A nanobody against a Paraburkholderia BON domain-containing protein

The nanobody covered a helix, the loop after it and the neighbouring strands of a BON domain-containing protein from Paraburkholderia. All structures and binding effects described here came from computation rather than measurement.

Target sequence: MTEASGGMTAPINPKDNFALRRRVYAAIAQHKEINAGNISVVVKRGVVTLDGTVADASQVGEATEITKGVPGVTSVTNRLTVKKPFGSQ

Starting nanobody: QVQLQESGGGLVQAGGSLRLSCAVSGSTLSIDMMGWYRQAPGKQREFVASIFLDGITIYRDSVKGRFTISRDNAKNTVYLQMNSLKPEDTAVYYCNAILRSGDGDYIGPSYWGQGTQVTVSS

Backbone model:
């Protein structure tokens, strides 16, 4: 019989990743200045990866902080880039 | 070749209704999320509504209660029923979709349609 010491957590259910992704996306999409349609949210074992583009550098941090606040997120990997005009060619 | 095609836009008087459709073709992947954004001249593209594979919806506050998003997964099509339209709803409406692999380990980039014009006259 295992002791309750150590506070074992249940294995992460793959369906929990789907629900967490939805909660993260919903949280980001409520912010008027962030175009969540350009952000892909990938969740594995409570680790959230944000990929895609945002309008400016402050939104990179903003999206990250919003994501960290969602219940179930253990860490955030930020792969967002700022949508910048390319030089004329 | 994933393609998104919007339809259903047009000119309508304030207080009127329109129903937008967006069909996704060319995908062997499931569609994780579908949504609608809009862009008025000189403004940034803004979120309107999204619907997830499980049917959960989110709306921009200014359209909540007036707009209803729905999806038909068998047809890979998303709809936006727009009621009580106002002149400030005038914009090009774009649909988008985010795809996923069958096992859920891959979430692809966003795909966007070319847009459909909605014009609400006063």
């Amino acid at each position: 019989m295992t002791e309750a010491s150590g506070g074992m957590t249940a294995p992460i259910n793959p369906k929990d990743n789907f629900a967490l992704r939805r909660r993260v996306y919903a949280a980001i999409a409520q912010h008027k200045e962030i175009n969540a349609g350009n952000i892909s949210v990938v969740v594995k074992r409570g680790v959230v990866t944000l990929d895609g583009t945002v309008a400016d550098a402050s939104q990179v941090g903003e999206a990250t902080e919003i994501t960290k606040g969602v219940p179930g997120v253990t860490s955030v990997t930020n792969r967002l880039t700022v949508k910048k005009p390319f030089g004329s060619q | 070749q994933v393609q998104l095609q919007e339809s259903g836009g047009g000119l309508v008087q304030a207080g009127g209704s329109l129903r937008l459709s967006c069909a996704v073709s060319g995908s062997t992947l499931s569609i994780d999320m579908m949504g609608w954004y809009r862009q008025a001249p000189g403004k940034q593209r803004e979120f309107v509504a999204s619907i997830f594979l499980d049917g959960i919806t989110i709306y921009r506050d200014s359209v909540k209660g007036r707009f209803t998003i729905s999806r038909d997964n068998a047809k890979n099509t998303v709809y936006l029923q727009m009621n009580s339209l106002k002149p400030e709803d005038t914009a090009v409406y774009y649909c988008n979709a985010i795809l996923r692999s069958g096992d859920g380990d891959y979430i692809g980039p966003s795909y966007w349609g070319q847009g459909t014009q909605v014009t609400v006259s006063s």

Residues are numbered sequentially along each chain, without an antibody numbering scheme. Each candidate was made from, and compared with, the reference, the best design up to that point. Mutations always refer to the binder, and target residues are marked as such.

1. F52D+L53P altered CDR2, where Phe52 lay against target Arg22 and Tyr25, and Leu53 against target Phe18. Built from the starting design, the variant was predicted to be the weaker binder. It could not be placed reliably on the target. Aspartate offers little of a ring's nonpolar surface, and proline may have strained the loop.

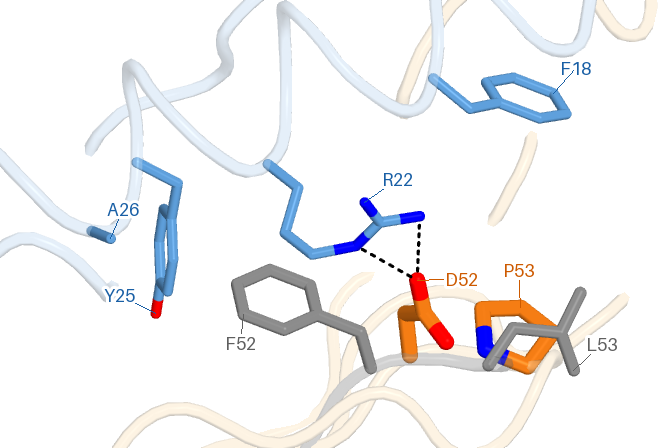
F52D+L53P near target Phe18, Arg22, Tyr25 and Ala26, with old side chains gray, new ones orange and target residues blue. Throughout, dashed lines are the polar contacts of just the one model drawn; the text goes by what most predictions agree on, which may be fewer bonds.

2. I58V+I107V+S110E changed Ile58, resting on target Tyr25 and Ala26; Ile107, on target Arg21 and Val42; and Ser110, hydrogen-bonded to the backbone of target Gly37. The predicted call was much worse. No dependable complex emerged. Shorter hydrophobic side chains and a new charge beside the target loop could each have contributed.

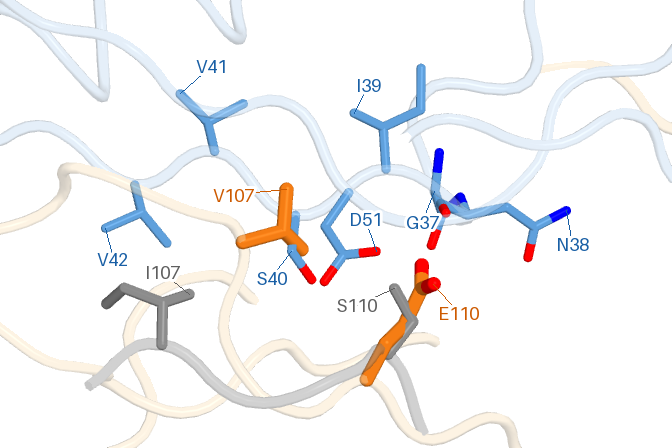
I107V+S110E overlaid on the earlier pose, near target Gly37 to Val42 and Asp51.

3. S50W+F52L+D54E replaced Ser50, which grazed target Tyr25, along with Phe52 on the helix and Asp54, which touched target Phe18 and formed a salt bridge with target Arg22. Following these mutations, weaker binding was expected. The binding geometry was uncertain. Tryptophan may have crowded the helix, while leucine could not reproduce a flat aromatic face.

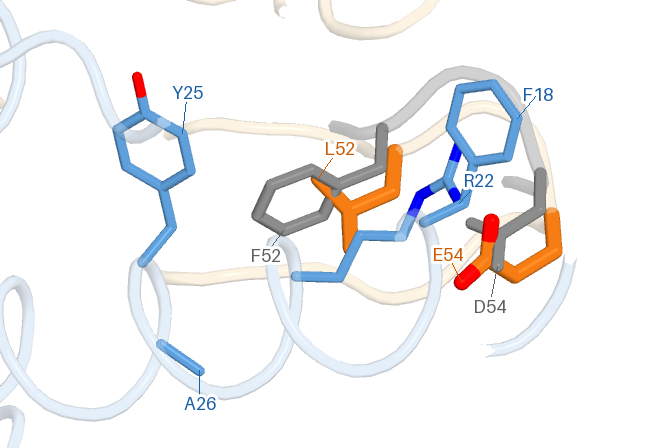
F52L+D54E near target Phe18, Arg22, Tyr25 and Ala26.

4. D54T+I56M changed two neighbours of target Arg22: its salt-bridge partner Asp54, and Ile56, which leaned against it. This variant was predicted to be by far the weaker binder. Its position was unresolved. Threonine cannot pair ionically with arginine and methionine is more flexible than isoleucine, but neither effect was isolated.

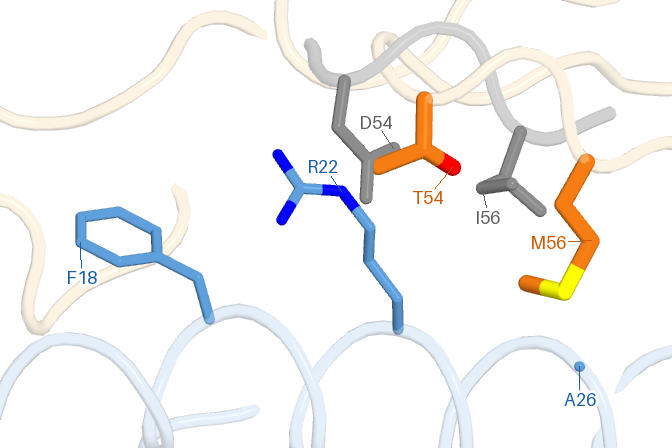
D54T+I56M near target Phe18, Arg22 and Ala26.

5. S50D+L53V+D54N involved Ser50 beside target Tyr25, Leu53 on target Phe18 and Asp54 opposite target Arg22. The computed verdict was worse. No trustworthy arrangement was found. Moving the negative charge from position 54 to 50 may have put it where it had no partner.

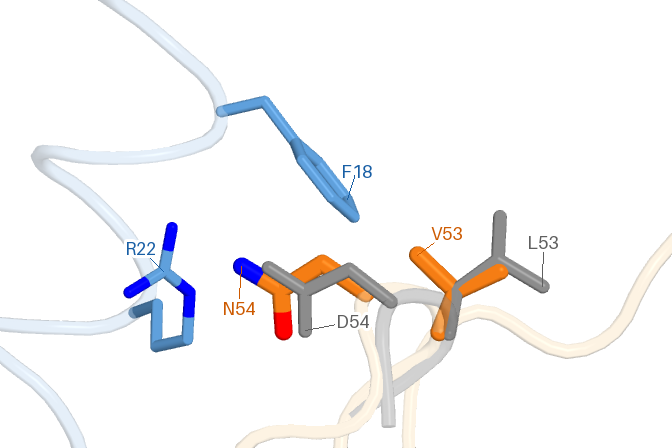
L53V+D54N overlaid on the earlier pose, near target Phe18 and Arg22.

6. Y59N+G108E+P109D replaced Tyr59 and Pro109, which brushed target Gln30 and Ser40 respectively, and Gly108, whose backbone hydrogen-bonded to target Ser40. The target was then expected to be bound less well. The complex was poorly defined. Exchanging glycine and proline for acids may have reshaped CDR3 where it met the strand.

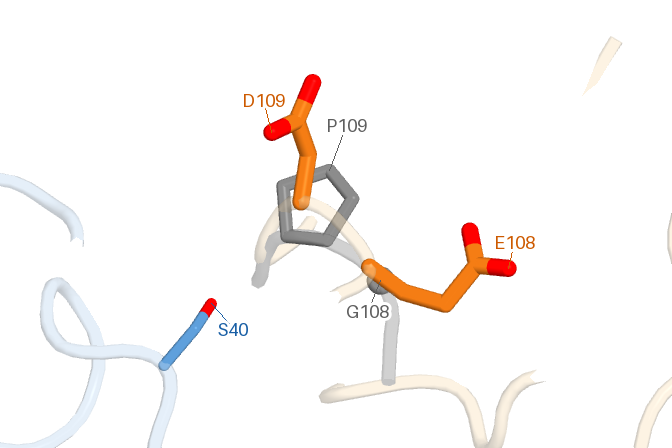
G108E+P109D beside target Ser40.

7. T57P+I107F changed Thr57, which had no stable target contact, and Ile107, on target Arg21 and Val42. The variant was predicted to be the stronger binder and became the reference. Phe107 kept those partners and added target Ser40, while binder Phe52 gained target Arg21. The broad ring probably covered the strand better, although Pro57, still out of contact, could have helped by stiffening CDR2.

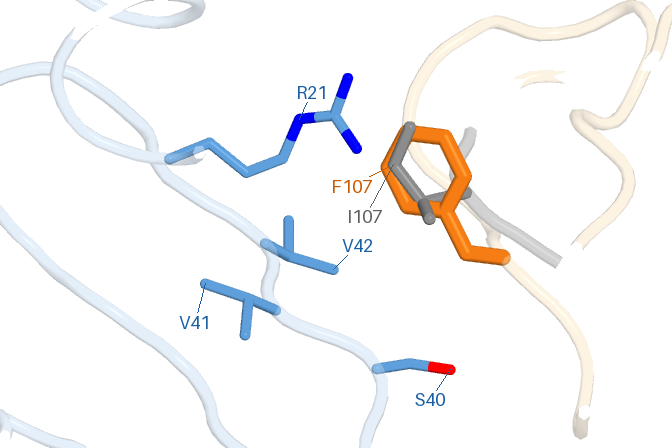
I107F near target Arg21, Ser40, Val41 and Val42.

8. M33I+Y106A+P109G altered Met33, against target Tyr25, and two CDR3 residues without lasting target contacts. The predicted call was better, and all three mutations were carried forward. Ile33 stayed on Tyr25. In the binder's CDR3, Asn96 settled against target Gly37, Ile98 against target Ser40 and Arg100 against target Val42, while Phe107 left target Arg21 and Val42. The smaller residues at 106 and 109 may have let the loop reseat itself.

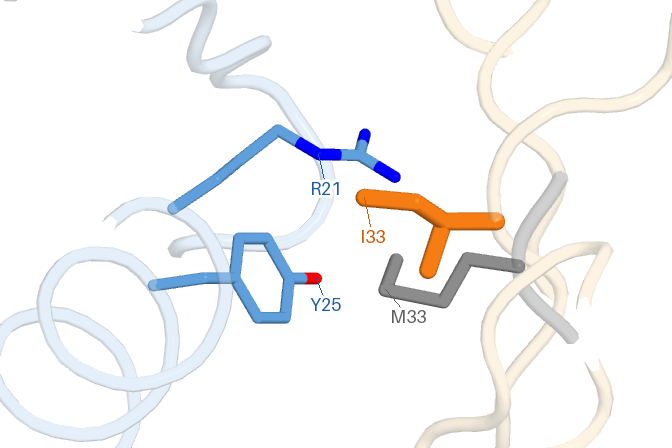
M33I near target Arg21 and Tyr25.

9. D32S+I56R replaced Asp32, salt-bridged to target Arg21, and Ile56, against target Arg22. Following this pair, far weaker binding was expected. The model gave no reliable placement. Removing an acid and adding a base plausibly made the binder a poor electrostatic match for the two arginines.

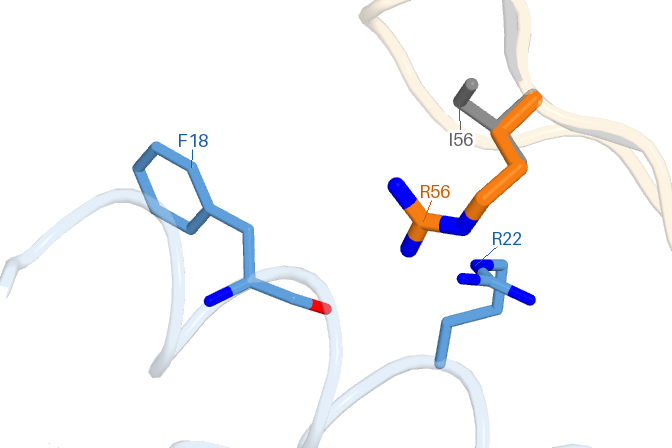
I56R overlaid on the earlier pose, near target Phe18 and Arg22.

10. D32P+I56T+N96L changed the same two positions and Asn96, which hydrogen-bonded to the backbone of target Gly37. The variant was predicted to be much the weaker binder. The nanobody shifted, with Pro32 only skimming target Phe18 and Thr56 target Arg22. Leu96 still touched Gly37 but had no side-chain donor. Losing both the salt bridge and this hydrogen bond probably contributed.

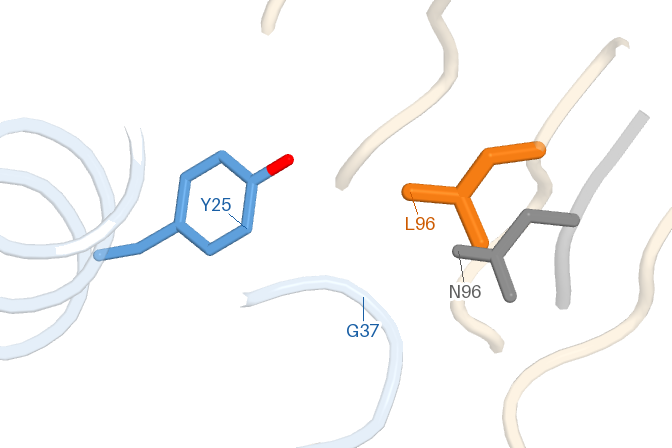
N96L near target Tyr25 and Gly37.

11. S50M+S110Q lengthened Ser50, at the fringe of target Tyr25, and Ser110, by now hydrogen-bonded to target Asn38. The computed verdict was worse. Gln110 lay against target Gly37, and Met50 made only glancing contacts. The nanobody moved, and its Tyr37 hydrogen bond and Phe52 contact with target Tyr25 were lost, suggesting that the added bulk displaced it.

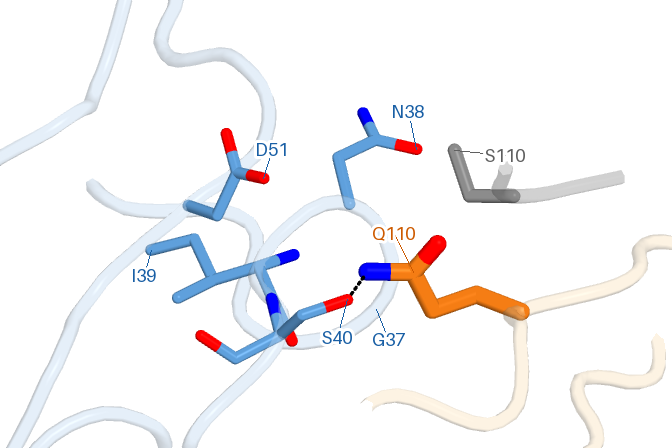
S110Q near target Gly37 to Ser40 and Asp51.

12. F52G+I98D+D105S replaced Phe52, on target Arg21, Arg22 and Tyr25; Ile98, on target Tyr25, Gly37 and Ser40; and Asp105, salt-bridged to target Lys44. The target was then expected to be bound far less well. No convincing complex formed. The likely cause was the combined loss of nonpolar surface and charge pairing, perhaps aggravated by burying Asp98.

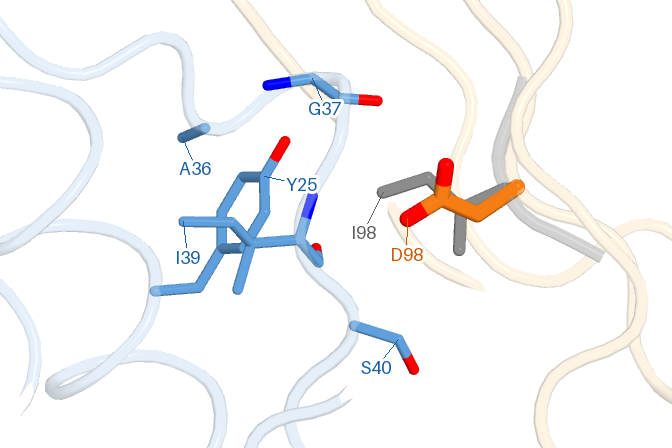
I98D overlaid on the earlier pose, near target Tyr25, Ala36, Gly37, Ile39 and Ser40.

13. I58L+G104S+S110N changed Ile58, on target Arg22 and Ala26; Gly104, just reaching target Val42; and Ser110, on target Asn38. The variant was predicted to be neither stronger nor weaker, so the reference stood. Leu58 remained on the helix, and Asn110 hydrogen-bonded to target Ser40 and the backbone of target Gly37 and Ile39. Contacts lost by binder Phe52, Ile98 and Arg100 may have offset those gains.

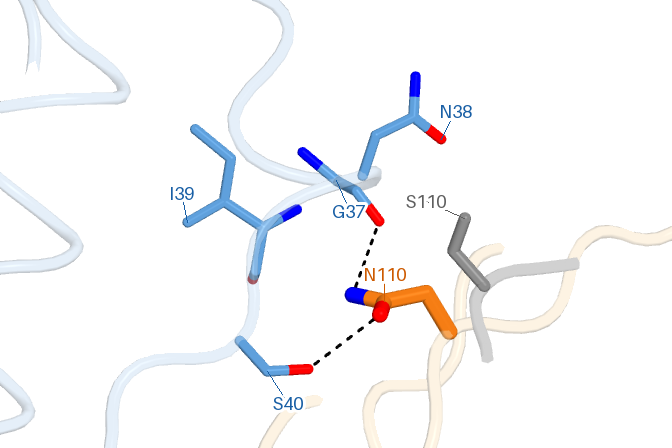
S110N near target Gly37, Asn38, Ile39 and Ser40.

14. S50W+N96Y put aromatic rings in place of Ser50, near target Tyr25, and Asn96, bonded to target Gly37. The predicted call was much worse. Trp50 met target Tyr25 and Ala36, and Tyr96 kept a hydrogen bond to Gly37. However, the nanobody shifted and its Tyr37 lost the bond to target Tyr25. The rings apparently found contacts at the expense of the overall fit.

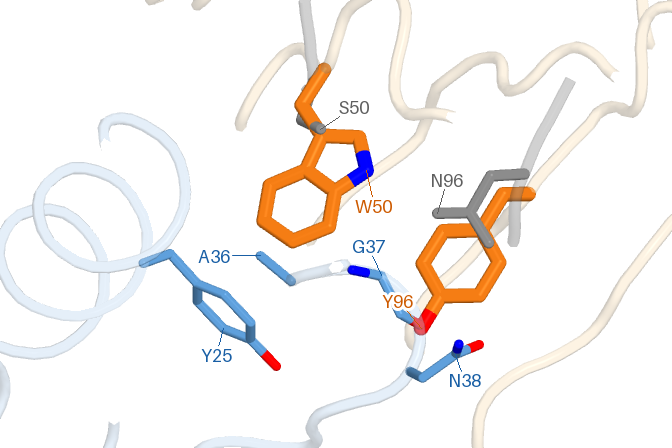
S50W+N96Y near target Tyr25, Ala36, Gly37 and Asn38.

15. R100H+F107P+S110G altered Arg100, which hydrogen-bonded to target Ser40 and paired with target Asp51; Phe107, now on target Ser40, Asp51 and Gly52; and Ser110, on target Asn38. Following these mutations, weaker binding was expected. His100 and Pro107 made no lasting contact, and Gly110 hardly reached the target loop. CDR3 had evidently surrendered much of its hold on the strands.

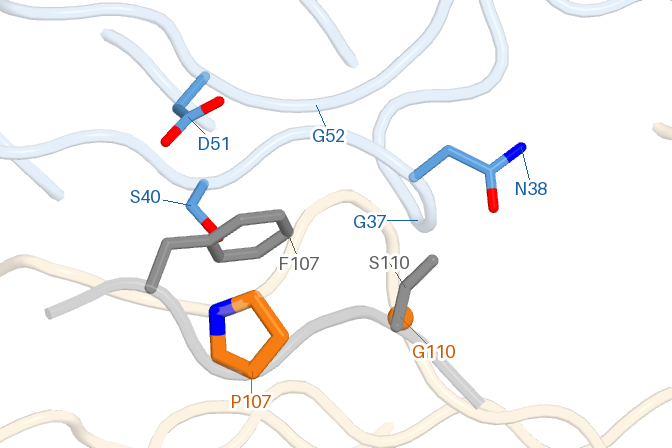
F107P+S110G near target Gly37, Asn38, Ser40, Asp51 and Gly52.

16. S50K+F107N replaced Ser50, beside target Tyr25, and Phe107, spread across target Ser40, Asp51 and Gly52. The variant was predicted to be by far the weaker binder. Its placement was uncertain. Lysine probably brought unwelcome length and charge near the helix, while asparagine offered less covering surface than the ring.

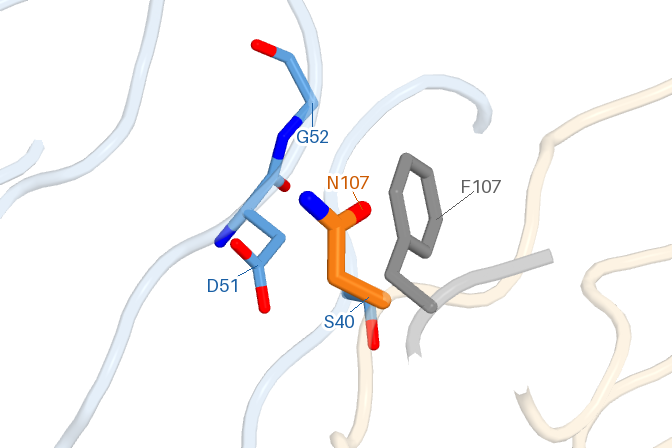
F107N overlaid on the earlier pose, near target Ser40, Asp51 and Gly52.

17. S30I+I56W+S110A changed Ser30, with no stable target contact; Ile56, on target Arg22; and Ser110, bonded to target Asn38. The computed verdict was better, and this candidate became the reference. Ile30 stayed out of contact, Trp56 lay against Arg22, and Ala110 touched Asn38 without a hydrogen bond. Binder Tyr37 switched its bond from target Tyr25 to the backbone of target Ala36, and binder Arg45 reached target Phe86. Tryptophan suits an arginine neighbour, but a closer fit along the target loop could also explain the gain.

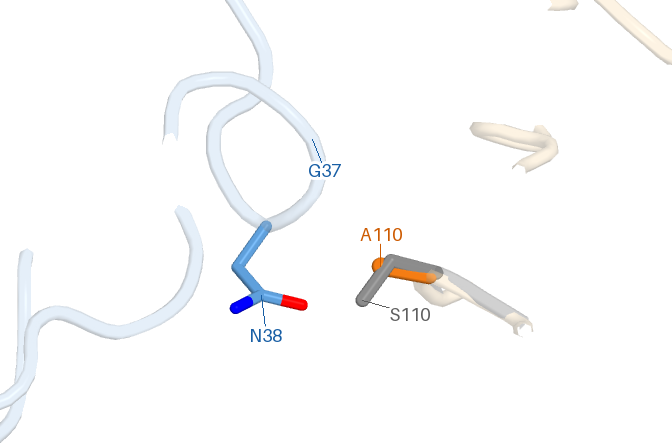
S110A near target Gly37 and Asn38.

18. L53R+W56G+G102S replaced Trp56, on target Arg22, and two residues then making no steady contact. The target was expected to be bound about as well as before, and the reference was retained. Gly56 scarcely met Arg22, and binder Asp54 lost its salt bridge to it, although binder Ile58 moved against it. The contacts do not fully explain this tolerance, which suggests that neither the ring nor that bridge was essential here.

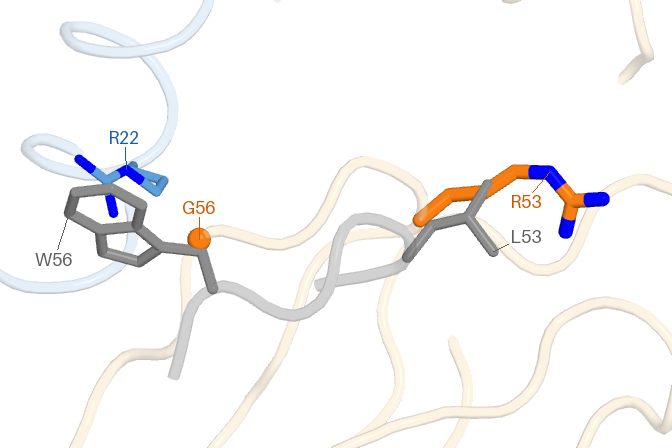
L53R+W56G near target Arg22.

Candidate 17 was the best design overall, predicted to bind far better than the start, with a confidently modelled interface. It carried S30I+M33I+I56W+T57P+Y106A+I107F+P109G+S110A.

Final nanobody: QVQLQESGGGLVQAGGSLRLSCAVSGSTLIIDIMGWYRQAPGKQREFVASIFLDGWPIYRDSVKGRFTISRDNAKNTVYLQMNSLKPEDTAVYYCNAILRSGDGDAFGGAYWGQGTQVTVSS

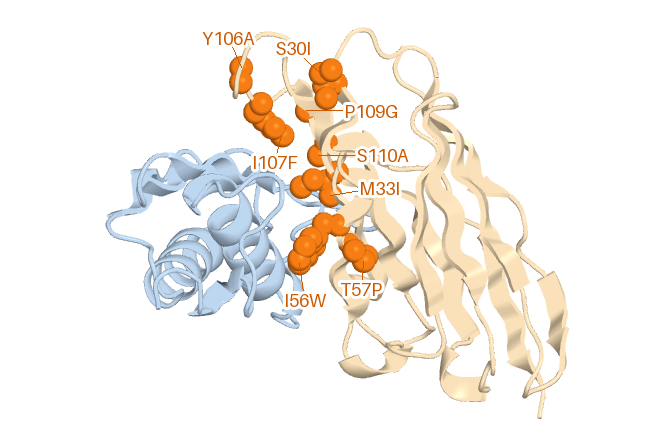
The final complex, with the target pale blue, the binder pale orange and side chains differing from the start as orange spheres.

Because mutations always came in groups, preferences at single positions remain inferences. On the target helix, the predictions favored a nonpolar cover for Tyr25, supplied by binder Ile33, Phe52, Ile58 and Ile98, with the aromatic ring at 52 also spanning target Arg21 and Arg22. They favored keeping binder Asp32 opposite target Arg21. Near target Arg22, binder Asp54 and Trp56 were compatible but appeared less essential.

Along the target loop and strands, the predictions favored binder Tyr37 and Asn96 as hydrogen-bond partners for the exposed backbone around target Gly37, with binder Trp112 alongside. They also favored a compact residue such as alanine at binder position 110, an aromatic ring at 107 over target Ser40, Asp51 and Gly52, and an acid at 105 facing target Lys44.

The predictions disfavored candidates that replaced the small binder Ser50, removed Asp32, Phe52, Asn96 or Phe107, placed arginine at 56, or introduced acids at 98 or 108 to 110. Extra bulk and extra hydrogen bonds brought no predicted gain when the surrounding fit was lost.